# Side-chain choices at an antibody interface with NapD

The target was NapD from Colwelliaceae, a chaperone for periplasmic nitrate reductase. Its site consisted mostly of β-strands, with contributions from a helix and a loop.

Target sequence: MTSETTKQAEFHVASFVAQITPTCEDEFKDLITAIPGAEVHAISETGKIVFTIEATQQYIIGNYIDTIKSNTGLLTLAPVYHQYITEE

Starting antibody Fv: VH: EVQLVQSGAEVKKPGSSVKVSCKASGGTFRNMTISWVRQAPGQGLEWMGAIVIIYGKTNYAQKFQGRVTITADESTSTAYMELSSLRSEDTAVYYCARIRGPSMWFGYWGQGTLVTVSS VL: NFMLTQPHSVSESPGKTVTISCTRSSGSITLLPVQWYQQRPGSAPTTVIYENNKRPSGVPDRFSGSIDSSSNSASLTISGLKTEDEADYYCQSFDIDNPAQVFGGGTKLTVL

This is the structural model for those sequences.
């Protein structure tokens, strides 16, 4: 059975490094986990979080980033990677 | 296929600047993340910085902050690295490379550009 | 900030196996994936291992990568050594805190 993600799926992948207020790390991880196509990859000893967002269109990532930027626990957010991928 | 073709070798005087180009083909340039890595003669690889083109966001290695400027021109599918206030220790081969995947590995490398800073 | 430390050189005979280590100075080696690059003289690097243990298309399966959390290191293992494997090898990982890409100092492999 084919789906958008399994038949020549094309999607955008962006990686970000976020610095979070220490008391808000769990809430931030929950925020990211709730975003379709997003994943937390690592948390440094200094409380920085690497996560990715995958989506079929760049503007979808942008909309999620706008939501993430409004989170009061977020101190800084830096994109470190973006790629358009054809998966097969 | 993604290809990265760099500008030719340059000889520069101390105190001047150099701007190396990296023309990409075989993909959608706007969606690329381009890093610059240099290698002095007989030395290892040294990351200088990167540009996430779609966001217009640059990340620079601390050592080069203030001396390096990385830009991209979508109309020509070309990234640039400019290094100012050149010193003899900046003599190196400068590579552009395309970052791939969430692990940020260098999947495609340009052929390298030798920049010689003469004494 | 962390460093990735590699031996300066290693050597081994054709047909044998060599292992090149890559030790992370602070924070866990398992935090982010490790890549390995091969560089022959006068050439740009090429990837031989990405995401700890994956090979790009065209890289022979005698190249393998591994992680050892107890020594906080990654390793590149090349079995069935061939003279064409003689090159410099670099490990690489990402530093969340800068953010920055970090390369090891490189290892010259000589096949005797």

All structures and changes in binding described here were predicted, not measured. The prefixes H: and L: mark the antibody's heavy and light chains, and unprefixed residues, such as the histidine H82, belong to the target. Numbering runs sequentially along each chain.

At the start, the heavy chain lay mainly along P79 to Y84, while the light chain faced V17, V80 and residues between A42 and V50. Each candidate was made from, and compared with, the best design so far, called the template.

## The heavy chain beside Q58

Candidate 1, H:I54Q + L:G27R, scored about level with the template. In CDR-H2, glutamine lay against Q58 and H82 as isoleucine had. The CDR-L1 arginine formed a salt bridge with E45, where glycine had made no lasting contact. Other contacts shifted, including the loss of H:T33 against Y81, so gains and losses may have cancelled. Neither swap was kept.

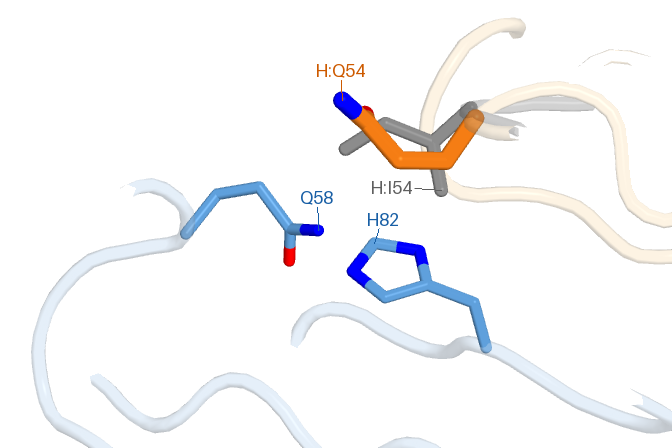
H:I54Q beside Q58 and H82, with the old side chain in gray, the new one in orange and target residues in blue. Each close-up shows one of several predicted models, with close polar atoms joined by dashes; only those that persist from model to model count as bonds in the text.

## The light chain along A42 to V50

Candidate 2, L:L32H + L:I96V, was inferior by the score and was dropped. In the template, L:L32 touched A42, and L:I96 in CDR-L3 nestled against A42, S44, K48 and V50. The candidate could not be placed reliably, so its contacts were unknown. A more polar histidine, a shorter valine or both may have covered this patch less well.

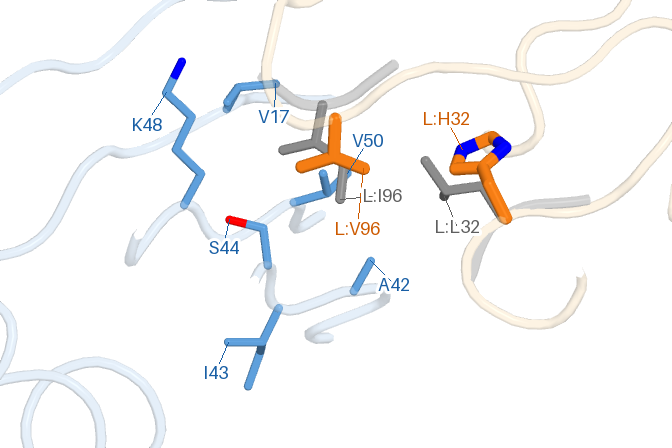
L:I96V and L:L32H with V17, A42, S44, K48 and V50.

With L:D97N, candidate 3 scored below the template. The aspartate had hydrogen-bonded to S44 and T46, and through its backbone to K48. No dependable arrangement emerged for the variant. Since asparagine is similar in size but neutral, the result suggested that a charged acceptor suited these hydroxyl-bearing residues. Aspartate stayed.

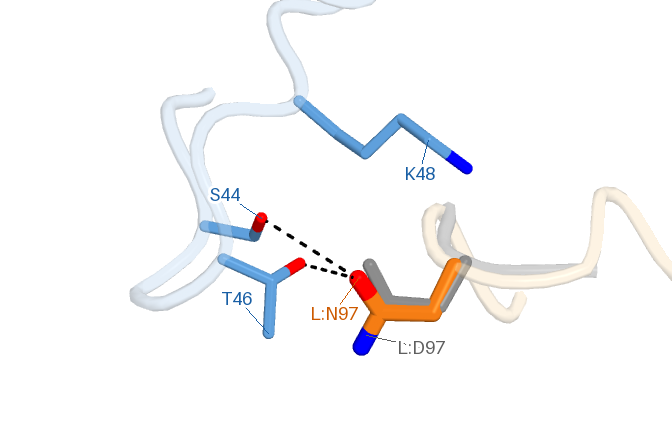
L:D97N with S44, T46 and K48.

## Around H82 and Y84, and across to CDR-L3

Candidate 4 carried H:N31F and scored above the template. In CDR-H1, asparagine had rested on H82 and Y84. Phenylalanine kept both and also reached H12 and Q58, while H:V52 gained contact with P79. The broad ring probably helped by spanning this largely aromatic cluster, and the candidate became the template.

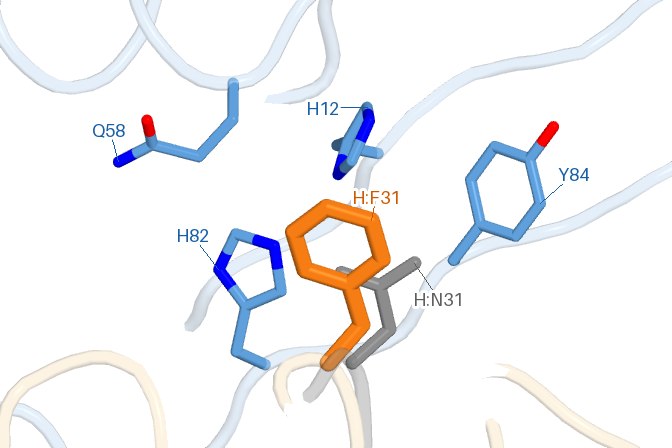
H:N31F with H12, Q58, H82 and Y84.

The pair H:F31L + H:Y55Q made candidate 5 inferior by the score. Leucine retained H12, H82 and Y84 but lost Q58. In CDR-H2, tyrosine had touched F16, P79 and H82, whereas glutamine met only P79. Both swaps removed a ring and reduced coverage, so either could have been responsible, and neither was kept.

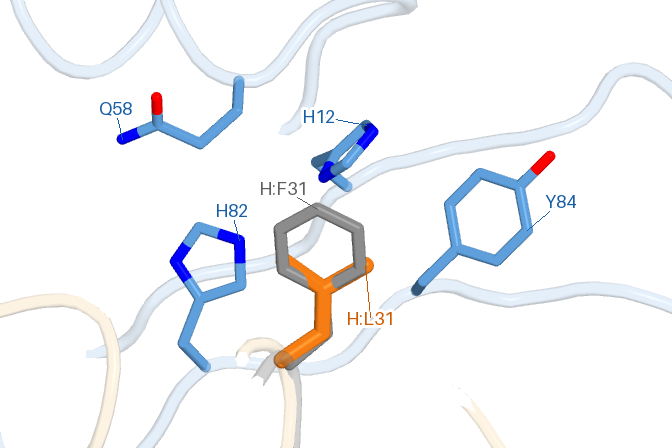
H:F31L beside H12, Q58, H82 and Y84.

Candidate 6, H:Y55R + L:I96T, scored far below the template and was discarded. Its placement on NapD was too uncertain to reveal contacts. A flexible, charged side chain replaced the ring beside F16, P79 and H82, and a small polar one replaced the isoleucine beside A42 and V50. Nonpolar packing plausibly suffered at one or both sites.

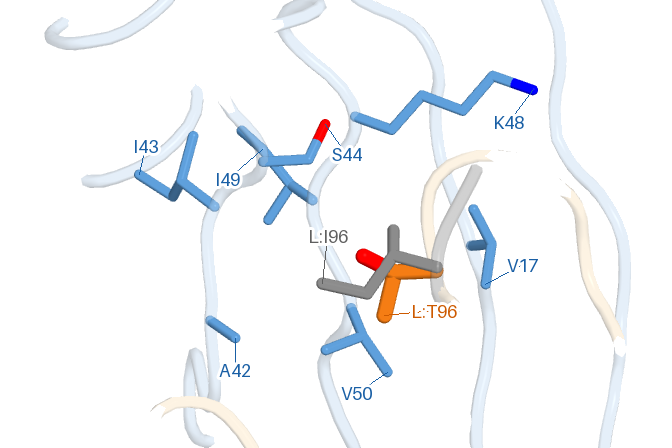
L:I96T, laid onto the template's pose, with V17, A42, S44, K48 and V50.

H:T28S left candidate 7 roughly tied with the template. This CDR-H1 threonine had only grazed Y84, and serine settled more fully against it. Neither the closer contact nor the missing methyl group seemed to matter much, and threonine remained.

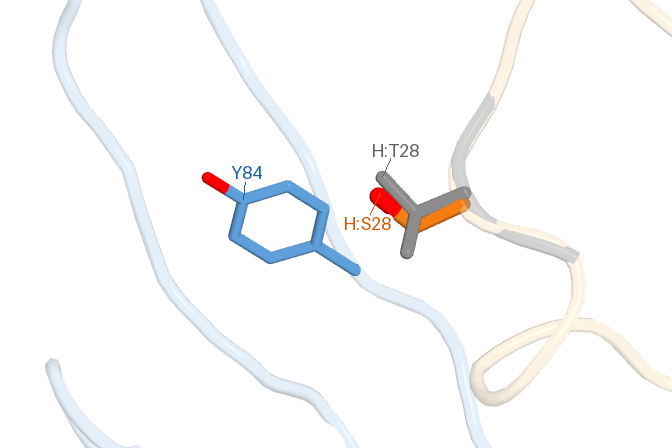
H:T28S next to Y84.

## CDR-L3 near V17 and V80

Candidate 8, L:P99I, was superior by the score. Proline had lain against V80, whereas isoleucine met V17, and the backbone hydrogen bond from H:G101 to Y81 disappeared. A branched hydrophobic side chain may have fitted this nonpolar surface better, or removing proline may have relaxed the loop. The swap joined H:N31F in the template.

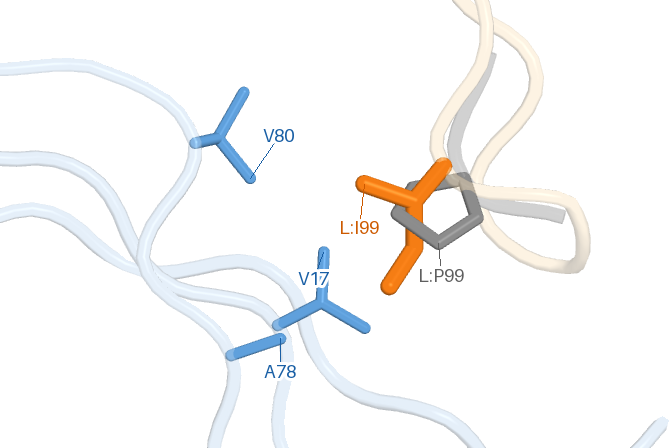
L:P99I with V17, A78 and V80.

## CDR-H1 and CDR-L1

Candidate 9 combined H:F31H + L:L31R and scored below the template. Histidine hydrogen-bonded to H82 and still touched Y84, but gave up H12 and Q58. The light-chain leucine had contacted A42, while arginine lay along S44 and E45, forming a salt bridge with E45 and a hydrogen bond to the backbone of I43. These polar contacts apparently failed to repay the lost packing, and the pair was dropped.

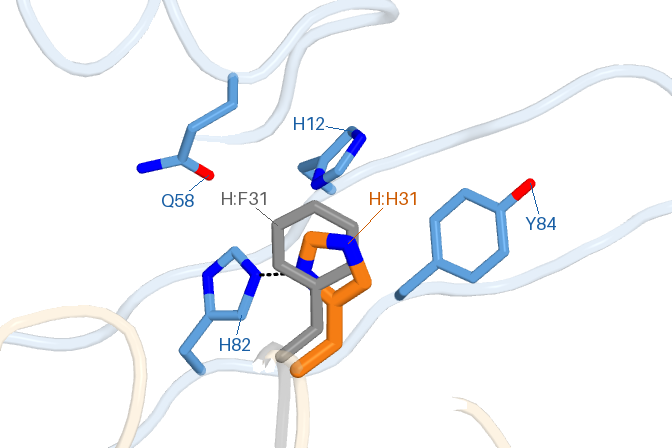
H:F31H among H12, Q58, H82 and Y84.

H:F31P, alone in candidate 10, was inferior by the score. Proline touched only Y84, leaving H12, Q58 and H82 without their partner. This supported the value of phenylalanine's reach, although proline's backbone restrictions could also have contributed. Phenylalanine was retained.

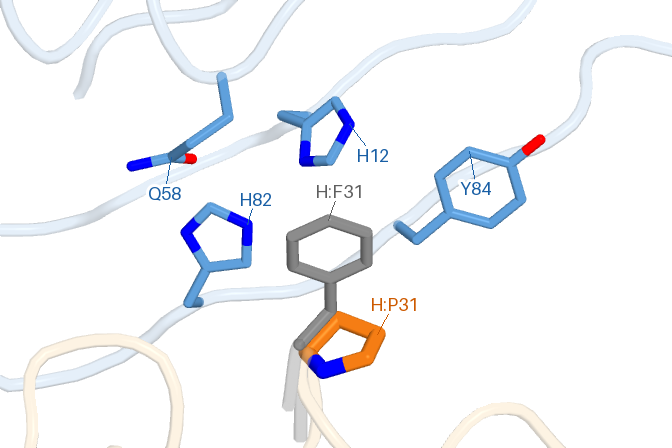
H:F31P with H12, Q58, H82 and Y84.

## CDR-H3 beside Q83

Candidate 11, H:R100S, scored about the same as the template and was not adopted. Arginine and serine each merely brushed Q83, suggesting that the long, positive side chain had contributed little.

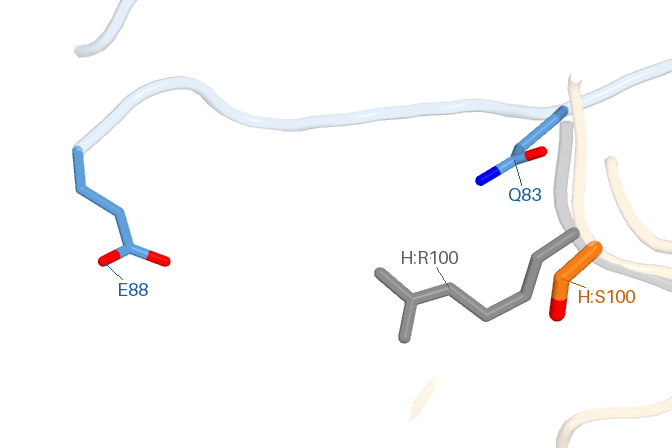
H:R100S near Q83 and E88.

With H:G56D + H:R100L, candidate 12 scored above the template. Leucine rested against Q83, which arginine had only skimmed, while H:M104 lost contact with V80. Neither glycine nor aspartate at H:56 in CDR-H2 engaged the target consistently. Leucine's packing offered the more visible explanation, but an effect of aspartate on loop shape or charge could not be excluded. Both swaps entered the template.

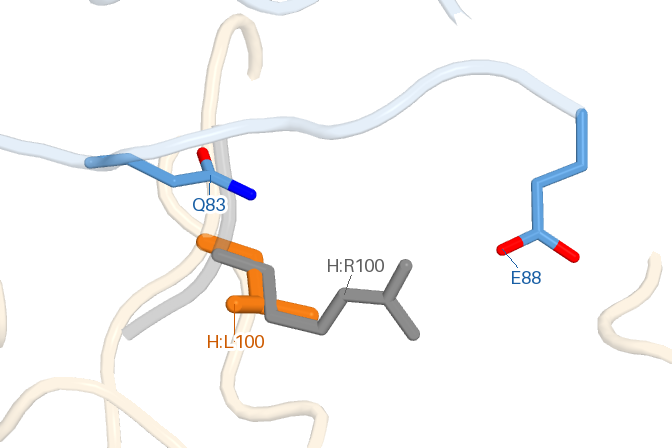
H:R100L near Q83 and E88.

## CDR-H1 and the light-chain face

Candidate 13, H:F31D + L:F94L, was far inferior by the score. Aspartate hydrogen-bonded to H82 and kept Y84, but did not reach H12 or Q58. In CDR-L3, phenylalanine had covered V17 and V80, whereas leucine found no stable partner. Hydrogen bonds gained elsewhere, including H:Y55 to Q58, evidently did not compensate. The cost could not be divided between the swaps, and both were rejected.

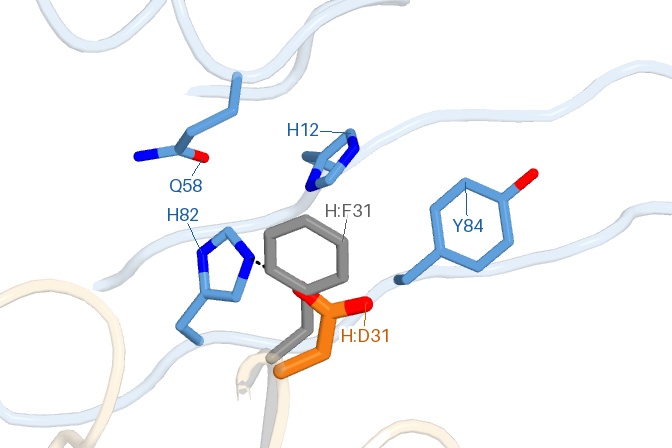
H:F31D beside H12, Q58, H82 and Y84.

The score hardly moved for candidate 14, H:M32Q + L:L32M. At H:32, both side chains made only glancing contact with H82. At L:32, leucine's packing against A42 gave way to light touches on A42 and V50. L:I96 lost V17 and A42, while H:M104 regained V80. The contacts did not clearly explain this tolerance, and the template was unchanged.

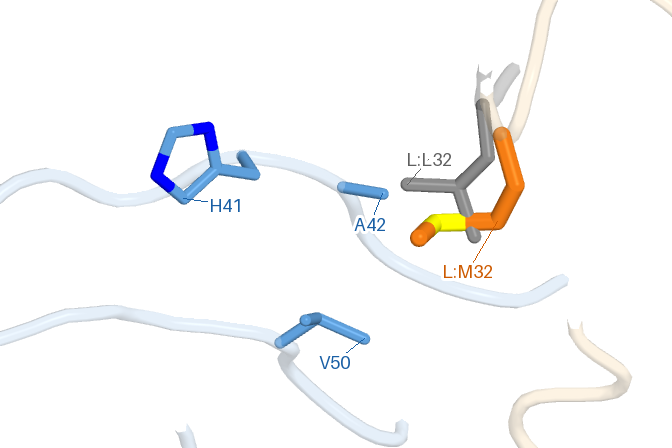
L:L32M with H41, A42 and V50.

Candidate 15, L:F94V, scored far below the template and was set aside. Valine held neither of phenylalanine's contacts with V17 and V80, and L:I96 lost A42. This single swap isolated a large effect at L:94. Since leucine had also lost contact there, hydrophobicity alone seemed insufficient without the ring's reach and breadth.

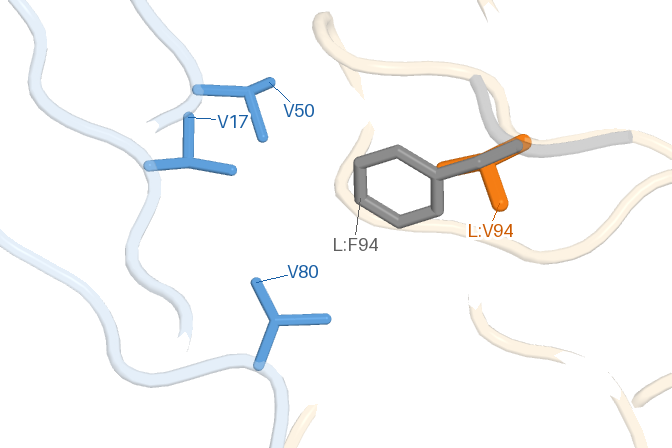
L:F94V with V17, V50 and V80.

## The interface as a whole

The best design was candidate 12, which differed from the start by H:N31F + H:G56D + H:R100L + L:P99I. It scored far above the starting antibody, and its interface was predicted with confidence.

Final sequence: VH: EVQLVQSGAEVKKPGSSVKVSCKASGGTFRFMTISWVRQAPGQGLEWMGAIVIIYDKTNYAQKFQGRVTITADESTSTAYMELSSLRSEDTAVYYCARILGPSMWFGYWGQGTLVTVSS VL: NFMLTQPHSVSESPGKTVTISCTRSSGSITLLPVQWYQQRPGSAPTTVIYENNKRPSGVPDRFSGSIDSSSNSASLTISGLKTEDEADYYCQSFDIDNIAQVFGGGTKLTVL

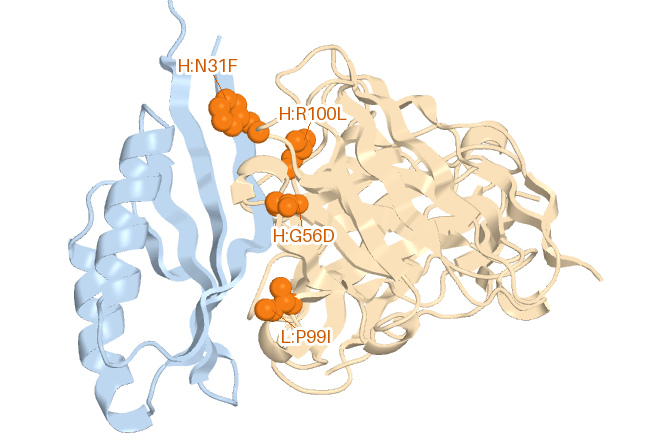
The final complex, with NapD in pale blue, the antibody in pale orange and side chains that differ from the start as orange spheres.

The predictions favored phenylalanine at H:31, spanning H12, Q58, H82 and Y84, and at L:94, covering V17 and V80. They also favored isoleucine at L:99 against V17 and aspartate at L:97 beside S44 and T46. Support for an aromatic H:Y55, a hydrophobic L:I96, and H:L100 together with H:D56 was less direct, because it came from paired swaps. H:T33, H:N59 and H:G101 supplied hydrogen bonds along P79 to Q83 but were never varied.

The changes to avoid, by these predictions, were shrinking either phenylalanine, neutralizing L:D97, and trading broad packing for isolated polar contacts. Positions at the margin of contact, such as H:28 and H:32, tolerated the swaps tried. Overall, predicted binding was best served by nonpolar side chains large enough to reach the strand surface, with a charged hydrogen-bond acceptor kept beside S44 and T46.